# A nanobody interface with a BrnT family toxin

The target was a BrnT family toxin from an unclassified Candidatus Melainabacteria organism, and the sequence used may represent one domain of the protein.

Target sequence: MFYHEFEWDDGNEPKVSIRASLEEVESAFYDRKKKTLRTYFNRYEMYARTGSGRYLFVVYQRKAGGIIRVISVRNMTRNNKRYYRRK

The binder was a nanobody of 126 residues, numbered sequentially along the chain rather than by an antibody scheme.

Starting design: QVQLQESGGGLVQAGGSLTLSCAVSGLTFSDYAFGWFRQAPGKEREFVAAIIPFSGSTYYTDSVKGRFTISRDNAKNTVFLQMNSLKPEDTAVYYCAAQEPKPGGEVLAPSAMKYWGQGTQVTVSS

Predicted starting complex, target first:
Amino acid sequence: MFYHEFEWDDGNEPKVSIRASLEEVESAFYDRKKKTLRTYFNRYEMYARTGSGRYLFVVYQRKAGGIIRVISVRNMTRNNKRYYRRK
Amino acid sequence: QVQLQESGGGLVQAGGSLTLSCAVSGLTFSDYAFGWFRQAPGKEREFVAAIIPFSGSTYYTDSVKGRFTISRDNAKNTVFLQMNSLKPEDTAVYYCAAQEPKPGGEVLAPSAMKYWGQGTQVTVSS
Repeated sequence: MFYHEFEWDDGNEPKVSIRASLEEVESAFYDRKKKTLRTYFNRYEMYARTGSGRYLFVVYQRKAGGIIRVISVRNMTRNNKRYYRRK
Repeated sequence: QVQLQESGGGLVQAGGSLTLSCAVSGLTFSDYAFGWFRQAPGKEREFVAAIIPFSGSTYYTDSVKGRFTISRDNAKNTVFLQMNSLKPEDTAVYYCAAQEPKPGGEVLAPSAMKYWGQGTQVTVSS
């Protein structure tokens, strides 16, 4: 099992925490069924379920040393869930 | 058989606008990422803009941000590139490209693209 390290500060925590607790967002990164696309310059789109079973769409960056910086979080739309559920 | 056909290129004065279109057939349009790439004489093909399926996210190279807009029309199976405030350095052949994203995969690099159009010339005169 890999442990993820996260970067939270005044630049990202307030807008992410409106949608979900930071612990809940971090739990989504351990979803074994998650789908992740590398889009642009260390930026990623992740489709994952949280430990509580919520369906999240997460945009994040991977920083030096593999540290994860979450940029935005929202609930999955119907179209997002369609992609997440593909085999 | 997959086909990507670009149109809308031409000669335009600096400061002007053009809309490029990419008509797509032979694939499930809503499942594909689409990108615009360009190649100027003597240079390598470079990324310009892309639109990701499912999320609808768009991405741009720095030199075109705020001037170019990529969009898609699922009803017409068409991808667009709106180019405003054109500059002579935008002169290039513009290519539409497509790939079906896979989990863990790279989406925007030219090497990730599976299908390419034939290209349309854009020439910006000063």

The site on the target comprised a strand running from K35 to Y40, further strand residues E45, Y47 and F57, and a helical patch around N80, R82 and Y83, with R86 just beyond. The binder's CDR3 lay along the first strand, CDR2 reached across E45 to the helix, and CDR1 met R82 and R86.

All structures here, and all gains, losses and unchanged outcomes, were computed rather than measured. Each variant was compared with the parent, meaning the best design up to that point. Mutated positions always belong to the binder.

## CDR3 at the target strand

The first mutation was V to W at position 107. The valine packed against target L37, and its backbone hydrogen-bonded to that of R38. Predicted affinity fell. The variant had no reliable pose, so its contacts could not be read, but tryptophan may have been too bulky for a place where the backbones came so close.

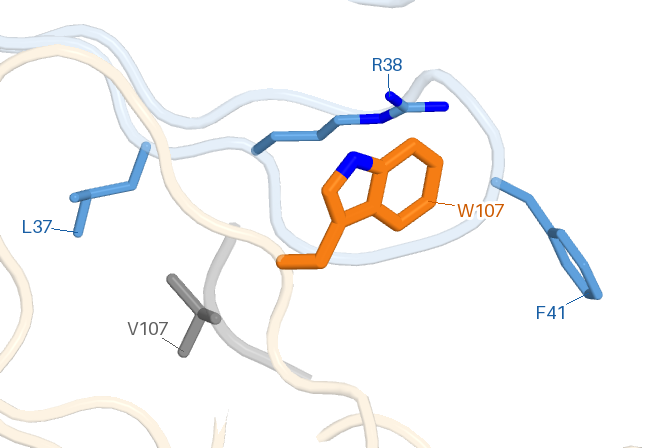
V to W at position 107, overlaid on the parent's pose, with the old side chain in gray, the new one in orange and target L37, R38 and F41 in blue. Throughout, dashed lines are the polar contacts of just the one model drawn; the text follows the consensus of the predictions, so the two can differ.

The same valine, beside target L37 and R38, was next changed from V to D at position 107. The modelled interface deteriorated sharply, and again no dependable pose emerged. Aspartate is close to valine in size, but burying a charge against leucine is costly, and the nearby arginine apparently did not compensate. Both results suggested a need for a compact, nonpolar side chain.

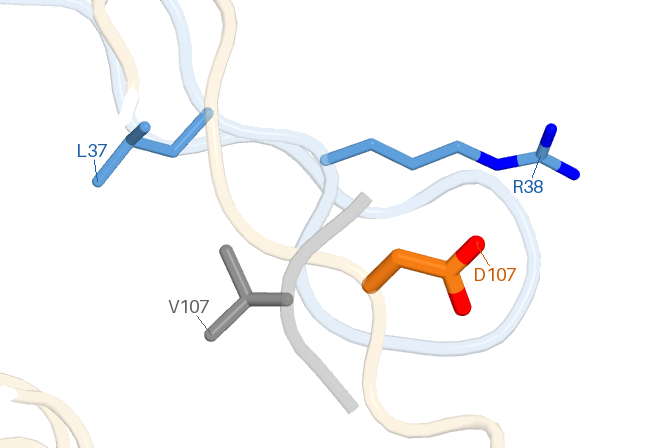
V to D at position 107, superimposed on the parent's pose beside target L37 and R38.

## CDR2 at the helix and the target's E45

Binder F54 packed against target R82, Y83 and R86 and made a backbone hydrogen bond to N80. Changing F to L at position 54 was expected to reduce affinity greatly. The model could not place this variant with confidence. Leucine is also hydrophobic, so the flat aromatic face of phenylalanine was probably what suited this patch.

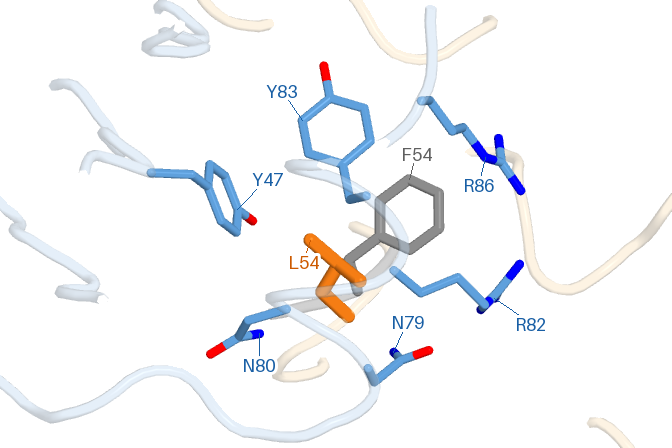
F to L at position 54, laid onto the parent's pose among target Y47, N79, N80, R82, Y83 and R86.

The mutation S to A at position 57 replaced a serine that hydrogen-bonded to target E45. Predicted affinity dropped, and the pose became uncertain. Alanine is serine without the hydroxyl, which pointed to that hydrogen bond as the likely loss. A carboxylate covered by a binder generally needs donors to replace the water it gives up.

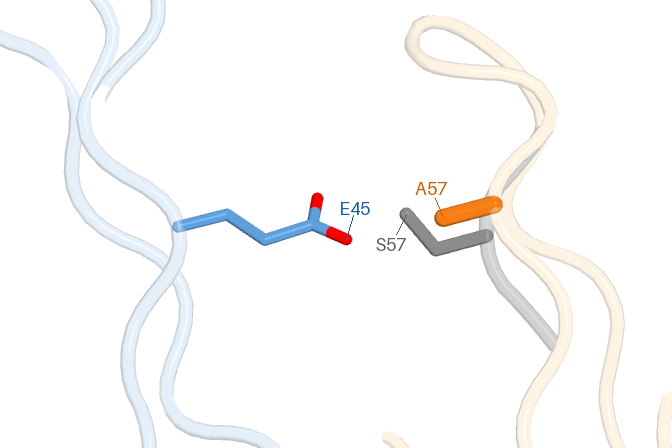
S to A at position 57, next to target E45.

## Around the target's L37 and T39

In CDR3, P to K at position 101 altered a proline that rested on target L37. The modelled interface deteriorated badly, leaving no trustworthy pose. Proline offers a small nonpolar surface and restricts the backbone. A flexible, charged lysine probably sacrificed both properties.

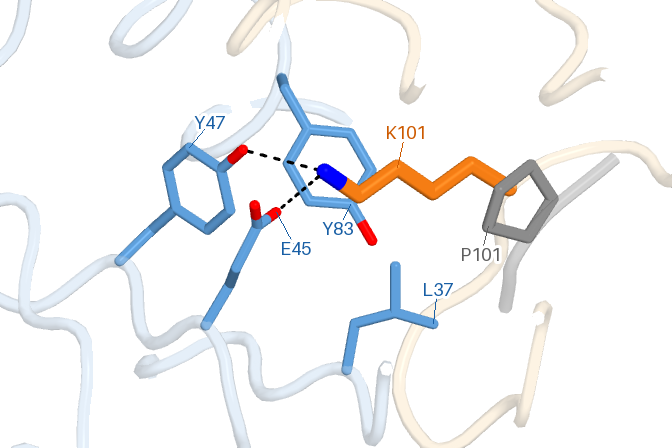
P to K at position 101, with target L37, E45, Y47 and Y83.

Y to S at position 59 changed a CDR2 tyrosine that lay against target T39 and Y40 and hydrogen-bonded to E45. This was expected to reduce affinity, and the variant did not settle into a clear pose. Serine retained a hydroxyl, but presumably could neither carry it as far as E45 nor replace the ring's packing.

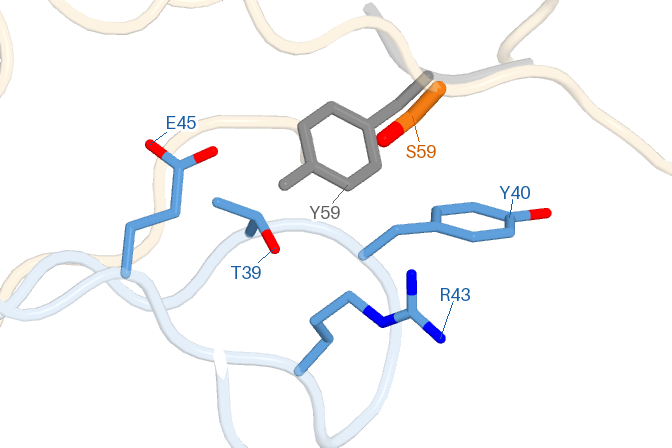
Y to S at position 59, near target T39, Y40, R43 and E45.

Binder P103 touched target K35 at one end of the strand. With P to L at position 103, predicted affinity was essentially unchanged. Leucine still packed on K35. Elsewhere, binder S55 gained a backbone hydrogen bond to target Y47, while binder V107 lost contact with L37. Either nonpolar side chain seemed adequate against the lysine's hydrocarbon stem. The parent was kept.

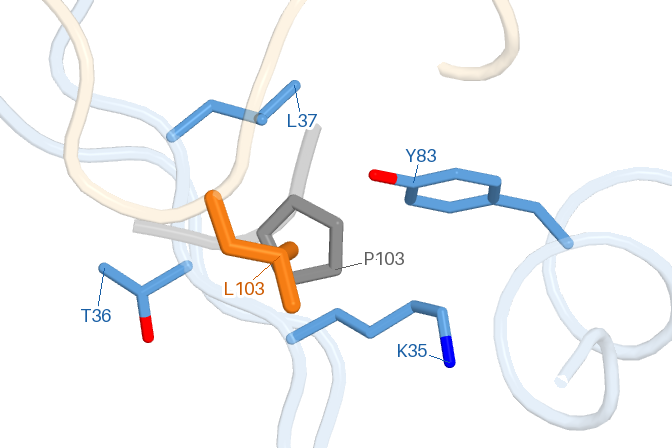
P to L at position 103, alongside target K35, T36, L37 and Y83.

The next mutation, I to H at position 52, involved a CDR2 isoleucine that only grazed target L37 and E45. Predicted affinity fell steeply, and no convincing pose was found. Such light contacts did not explain so large an effect. The isoleucine may have supported the shape of CDR2, or occupied a space unsuited to a polar ring.

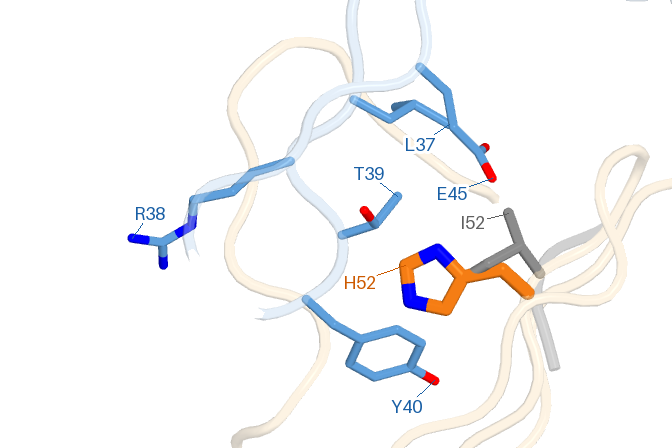
I to H at position 52, with target L37, R38, T39, Y40 and E45.

## The helical patch and the end of the strand

F to A at position 54 removed the ring that lay against target R82, Y83 and R86, on the residue whose backbone bonded to N80. The modelled interface deteriorated, and the binder's placement was unreliable. Lost aromatic packing was again the likely cause. Alanine fared less badly than leucine, however, so side-chain size alone could not account for the results.

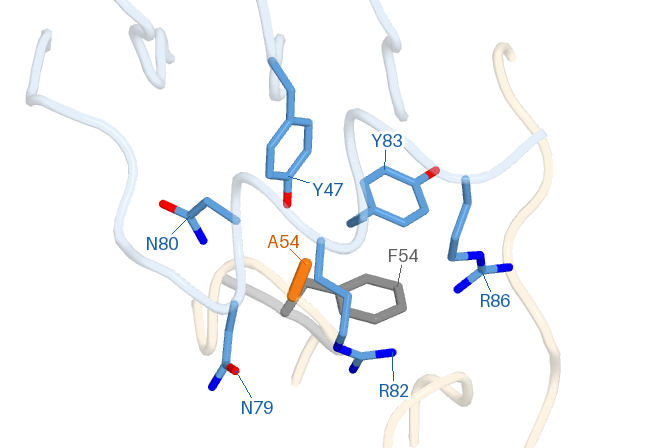
F to A at position 54, facing target Y47, N79, N80, R82, Y83 and R86.

Binder L108, which packed on target T39 and Y40, was changed from L to Y at position 108. The modelled interface held about level. Tyrosine kept those contacts and also reached target F41, while binder V107 shifted its packing from L37 to T39. The position apparently had room for a ring, but touching more of the target brought no net predicted gain. This mutation was not retained.

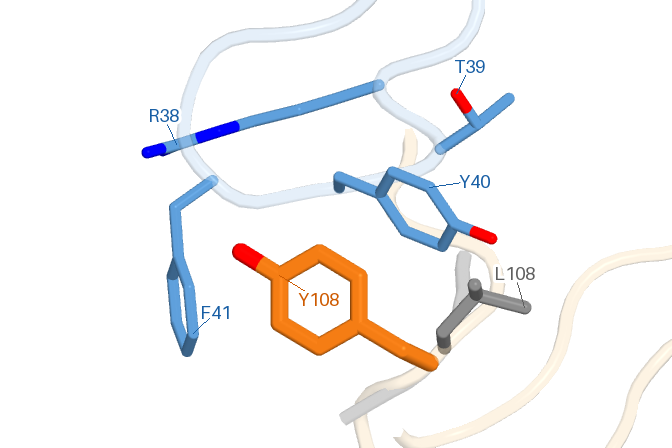
L to Y at position 108, beside target R38, T39, Y40 and F41.

## The turns of CDR2 and CDR3

P to L at position 53 replaced a proline that had only a glancing contact with target Y47. Predicted affinity rose, and this variant became the parent.

The leucine itself made no steady contact with the target, but other residues shifted. Binder F54 gained packing against target L37 and Y47 while leaving R86, and binder S30 formed a hydrogen bond to R82. Removing the proline's constraint may have let CDR2 seat the neighbouring phenylalanine more favourably.

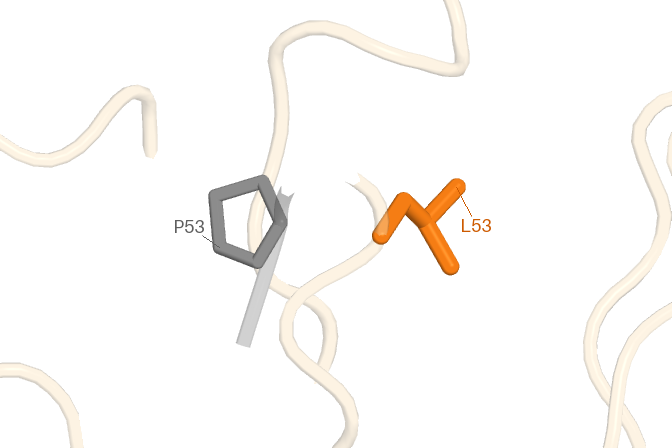
P to L at position 53, with no target residue close enough to be drawn.

On this parent, G to L at position 104 added a side chain to a residue whose backbone hydrogen-bonded to that of target T36. The mutation was expected to reduce affinity. The hydrogen bond survived and leucine added packing on T36, so the contacts did not explain the decline. Glycine can adopt backbone angles that strain other residues, and this turn may have needed that freedom.

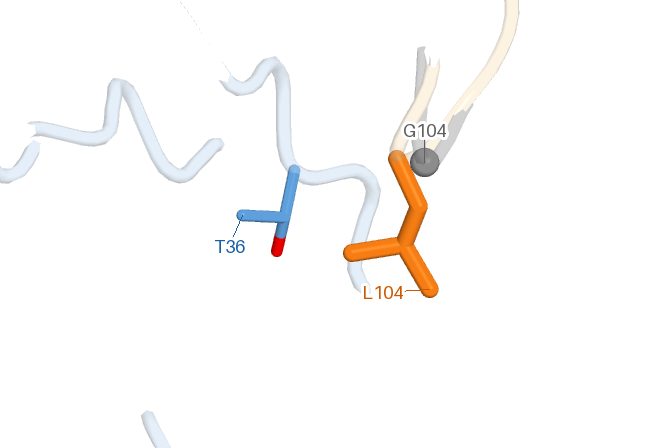
G to L at position 104, next to target T36.

## The aromatic residues of CDR2

Y to I at position 59 revisited the tyrosine that packed on target T39 and Y40 and donated a hydrogen bond to E45. Predicted affinity fell a long way, and the pose could not be established. Serine had offered a hydroxyl without reach, and isoleucine offered nonpolar bulk without a donor. The position appeared to need tyrosine's combination of a ring and a distant hydroxyl.

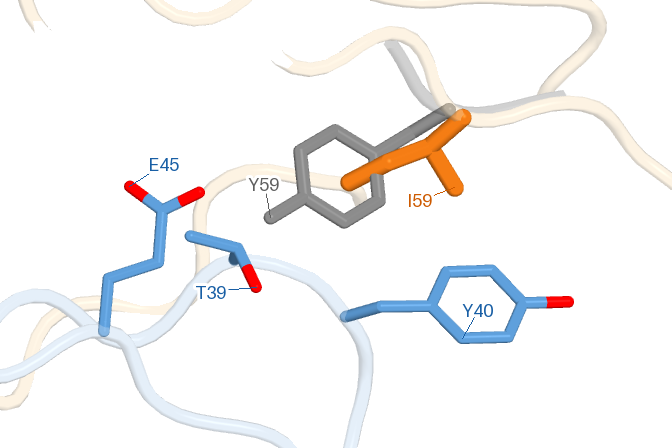
Y to I at position 59, with target T39, Y40 and E45.

In the current parent, binder F54 packed against target L37, Y47, N79 and Y83, with its backbone still bonded to N80. After F to M at position 54, the modelled interface deteriorated. Methionine preserved the hydrogen bond and the contact with Y83 but lost the remaining packing. As with leucine and alanine, a nonpolar side chain without a ring seemed unable to cover this surface.

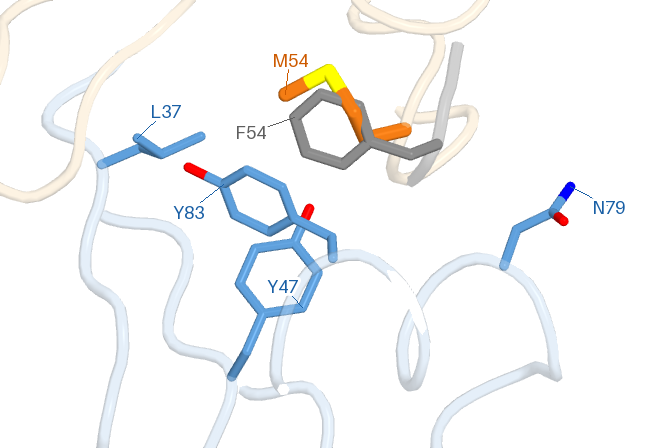
F to M at position 54, among target L37, Y47, N79 and Y83.

## The flanks of CDR3

Binder E100 formed a salt bridge with target R86 in the parent, and E to R at position 100 reversed its charge. The modelled interface improved, and the mutation was carried forward alongside L53.

The new arginine packed against R86 despite their like charges. Binder P101 gained a backbone hydrogen bond to R86, while binder D31 lost its packing on that residue. Arginines can stack against each other, and the new packing and hydrogen bond may have outweighed the repulsion. Charge alone would have suggested the opposite outcome.

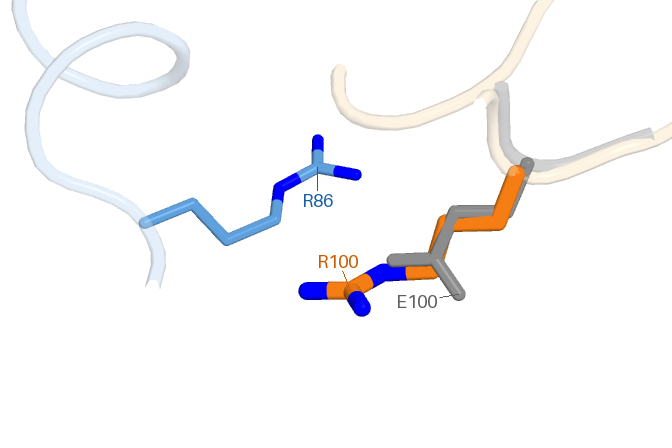
E to R at position 100, beside target R86.

M to Y at position 113 changed a residue with no persistent target contact. This was expected to enhance affinity, and the variant became the parent. Tyrosine made no steady contact either, but binder V107 gained packing on target T39. The ring may have helped brace CDR3 from within the nanobody, although the contacts did not establish a cause.

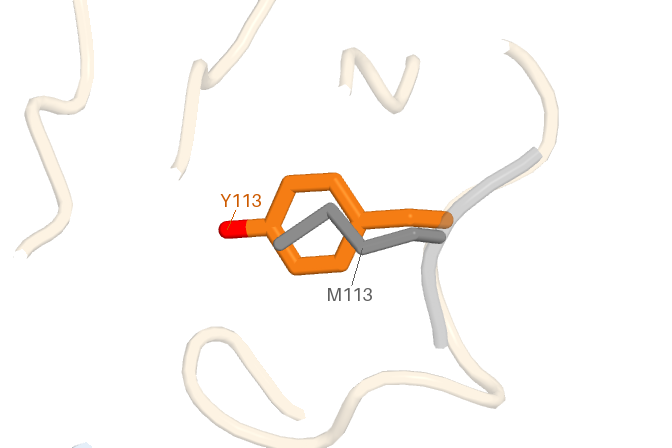
M to Y at position 113, with no target residue near enough to be shown.

Binder P101 now packed on target L37 and made a backbone hydrogen bond to Y83. With P to F at position 101, predicted affinity fell. Phenylalanine kept the L37 contact but lost the bond to Y83. Binder R100 gained a backbone hydrogen bond to R86, but the binder also lost the D31 salt bridge to R86, the P103 packing on K35 and the V107 packing on L37. Together with the lysine result, this suggested that proline's compact, rigid shape helped align the loop.

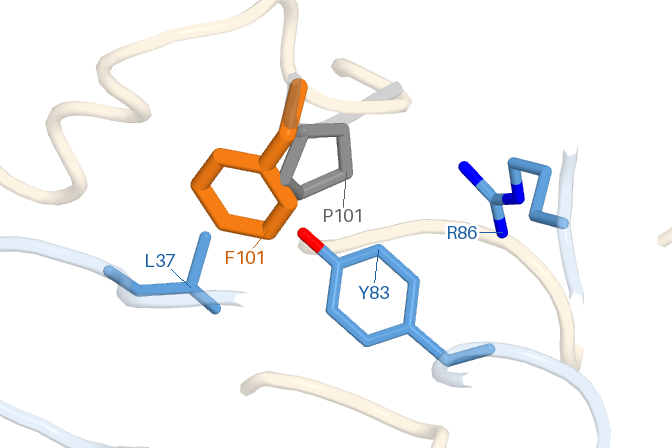
P to F at position 101, with target L37, Y83 and R86.

## The assembled interface

The best design overall carried P to L at position 53, E to R at position 100 and M to Y at position 113. Its interface was modelled with confidence, and its predicted affinity was far above that of the starting design.

Final design: QVQLQESGGGLVQAGGSLTLSCAVSGLTFSDYAFGWFRQAPGKEREFVAAIILFSGSTYYTDSVKGRFTISRDNAKNTVFLQMNSLKPEDTAVYYCAAQRPKPGGEVLAPSAYKYWGQGTQVTVSS

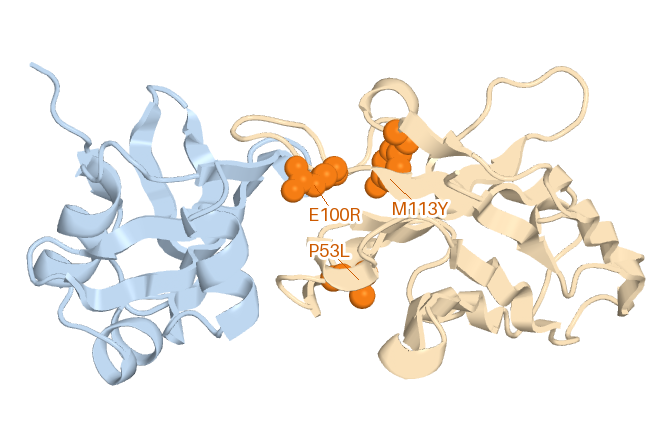
The whole final complex, with the target in pale blue, the binder in pale orange and the side chains that differ from the start as orange spheres.

## What the target wants from a binder

Along the target's strand, the predictions favoured a CDR3 that paired backbone to backbone, with binder G104 bonded to T36 and binder G105 and V107 bonded to R38. Binder E106 added a salt bridge to R38. Proline at 101, glycine at 104 and a compact nonpolar residue at 107 suited this stretch, whereas added bulk at these positions, or charge at 101 or 107, was disfavoured. Positions 103 and 108 tolerated the larger side chains tried.

In CDR2, the predictions favoured phenylalanine at 54, against target L37, Y47, N79 and Y83, with isoleucine kept at 52. Target E45 was met by hydroxyl donors from binder S55, S57 and Y59. Removing the hydroxyl at 57, replacing either aromatic ring or putting histidine at 52 lowered predicted affinity.

At the target's R82 and R86, the final model used binder S30 for hydrogen bonding and D31 for salt bridges, yet arginine was preferred to glutamate at 100. The predictions also favoured leucine at 53 and tyrosine at 113, which made no steady target contact and probably helped by positioning the residues that did.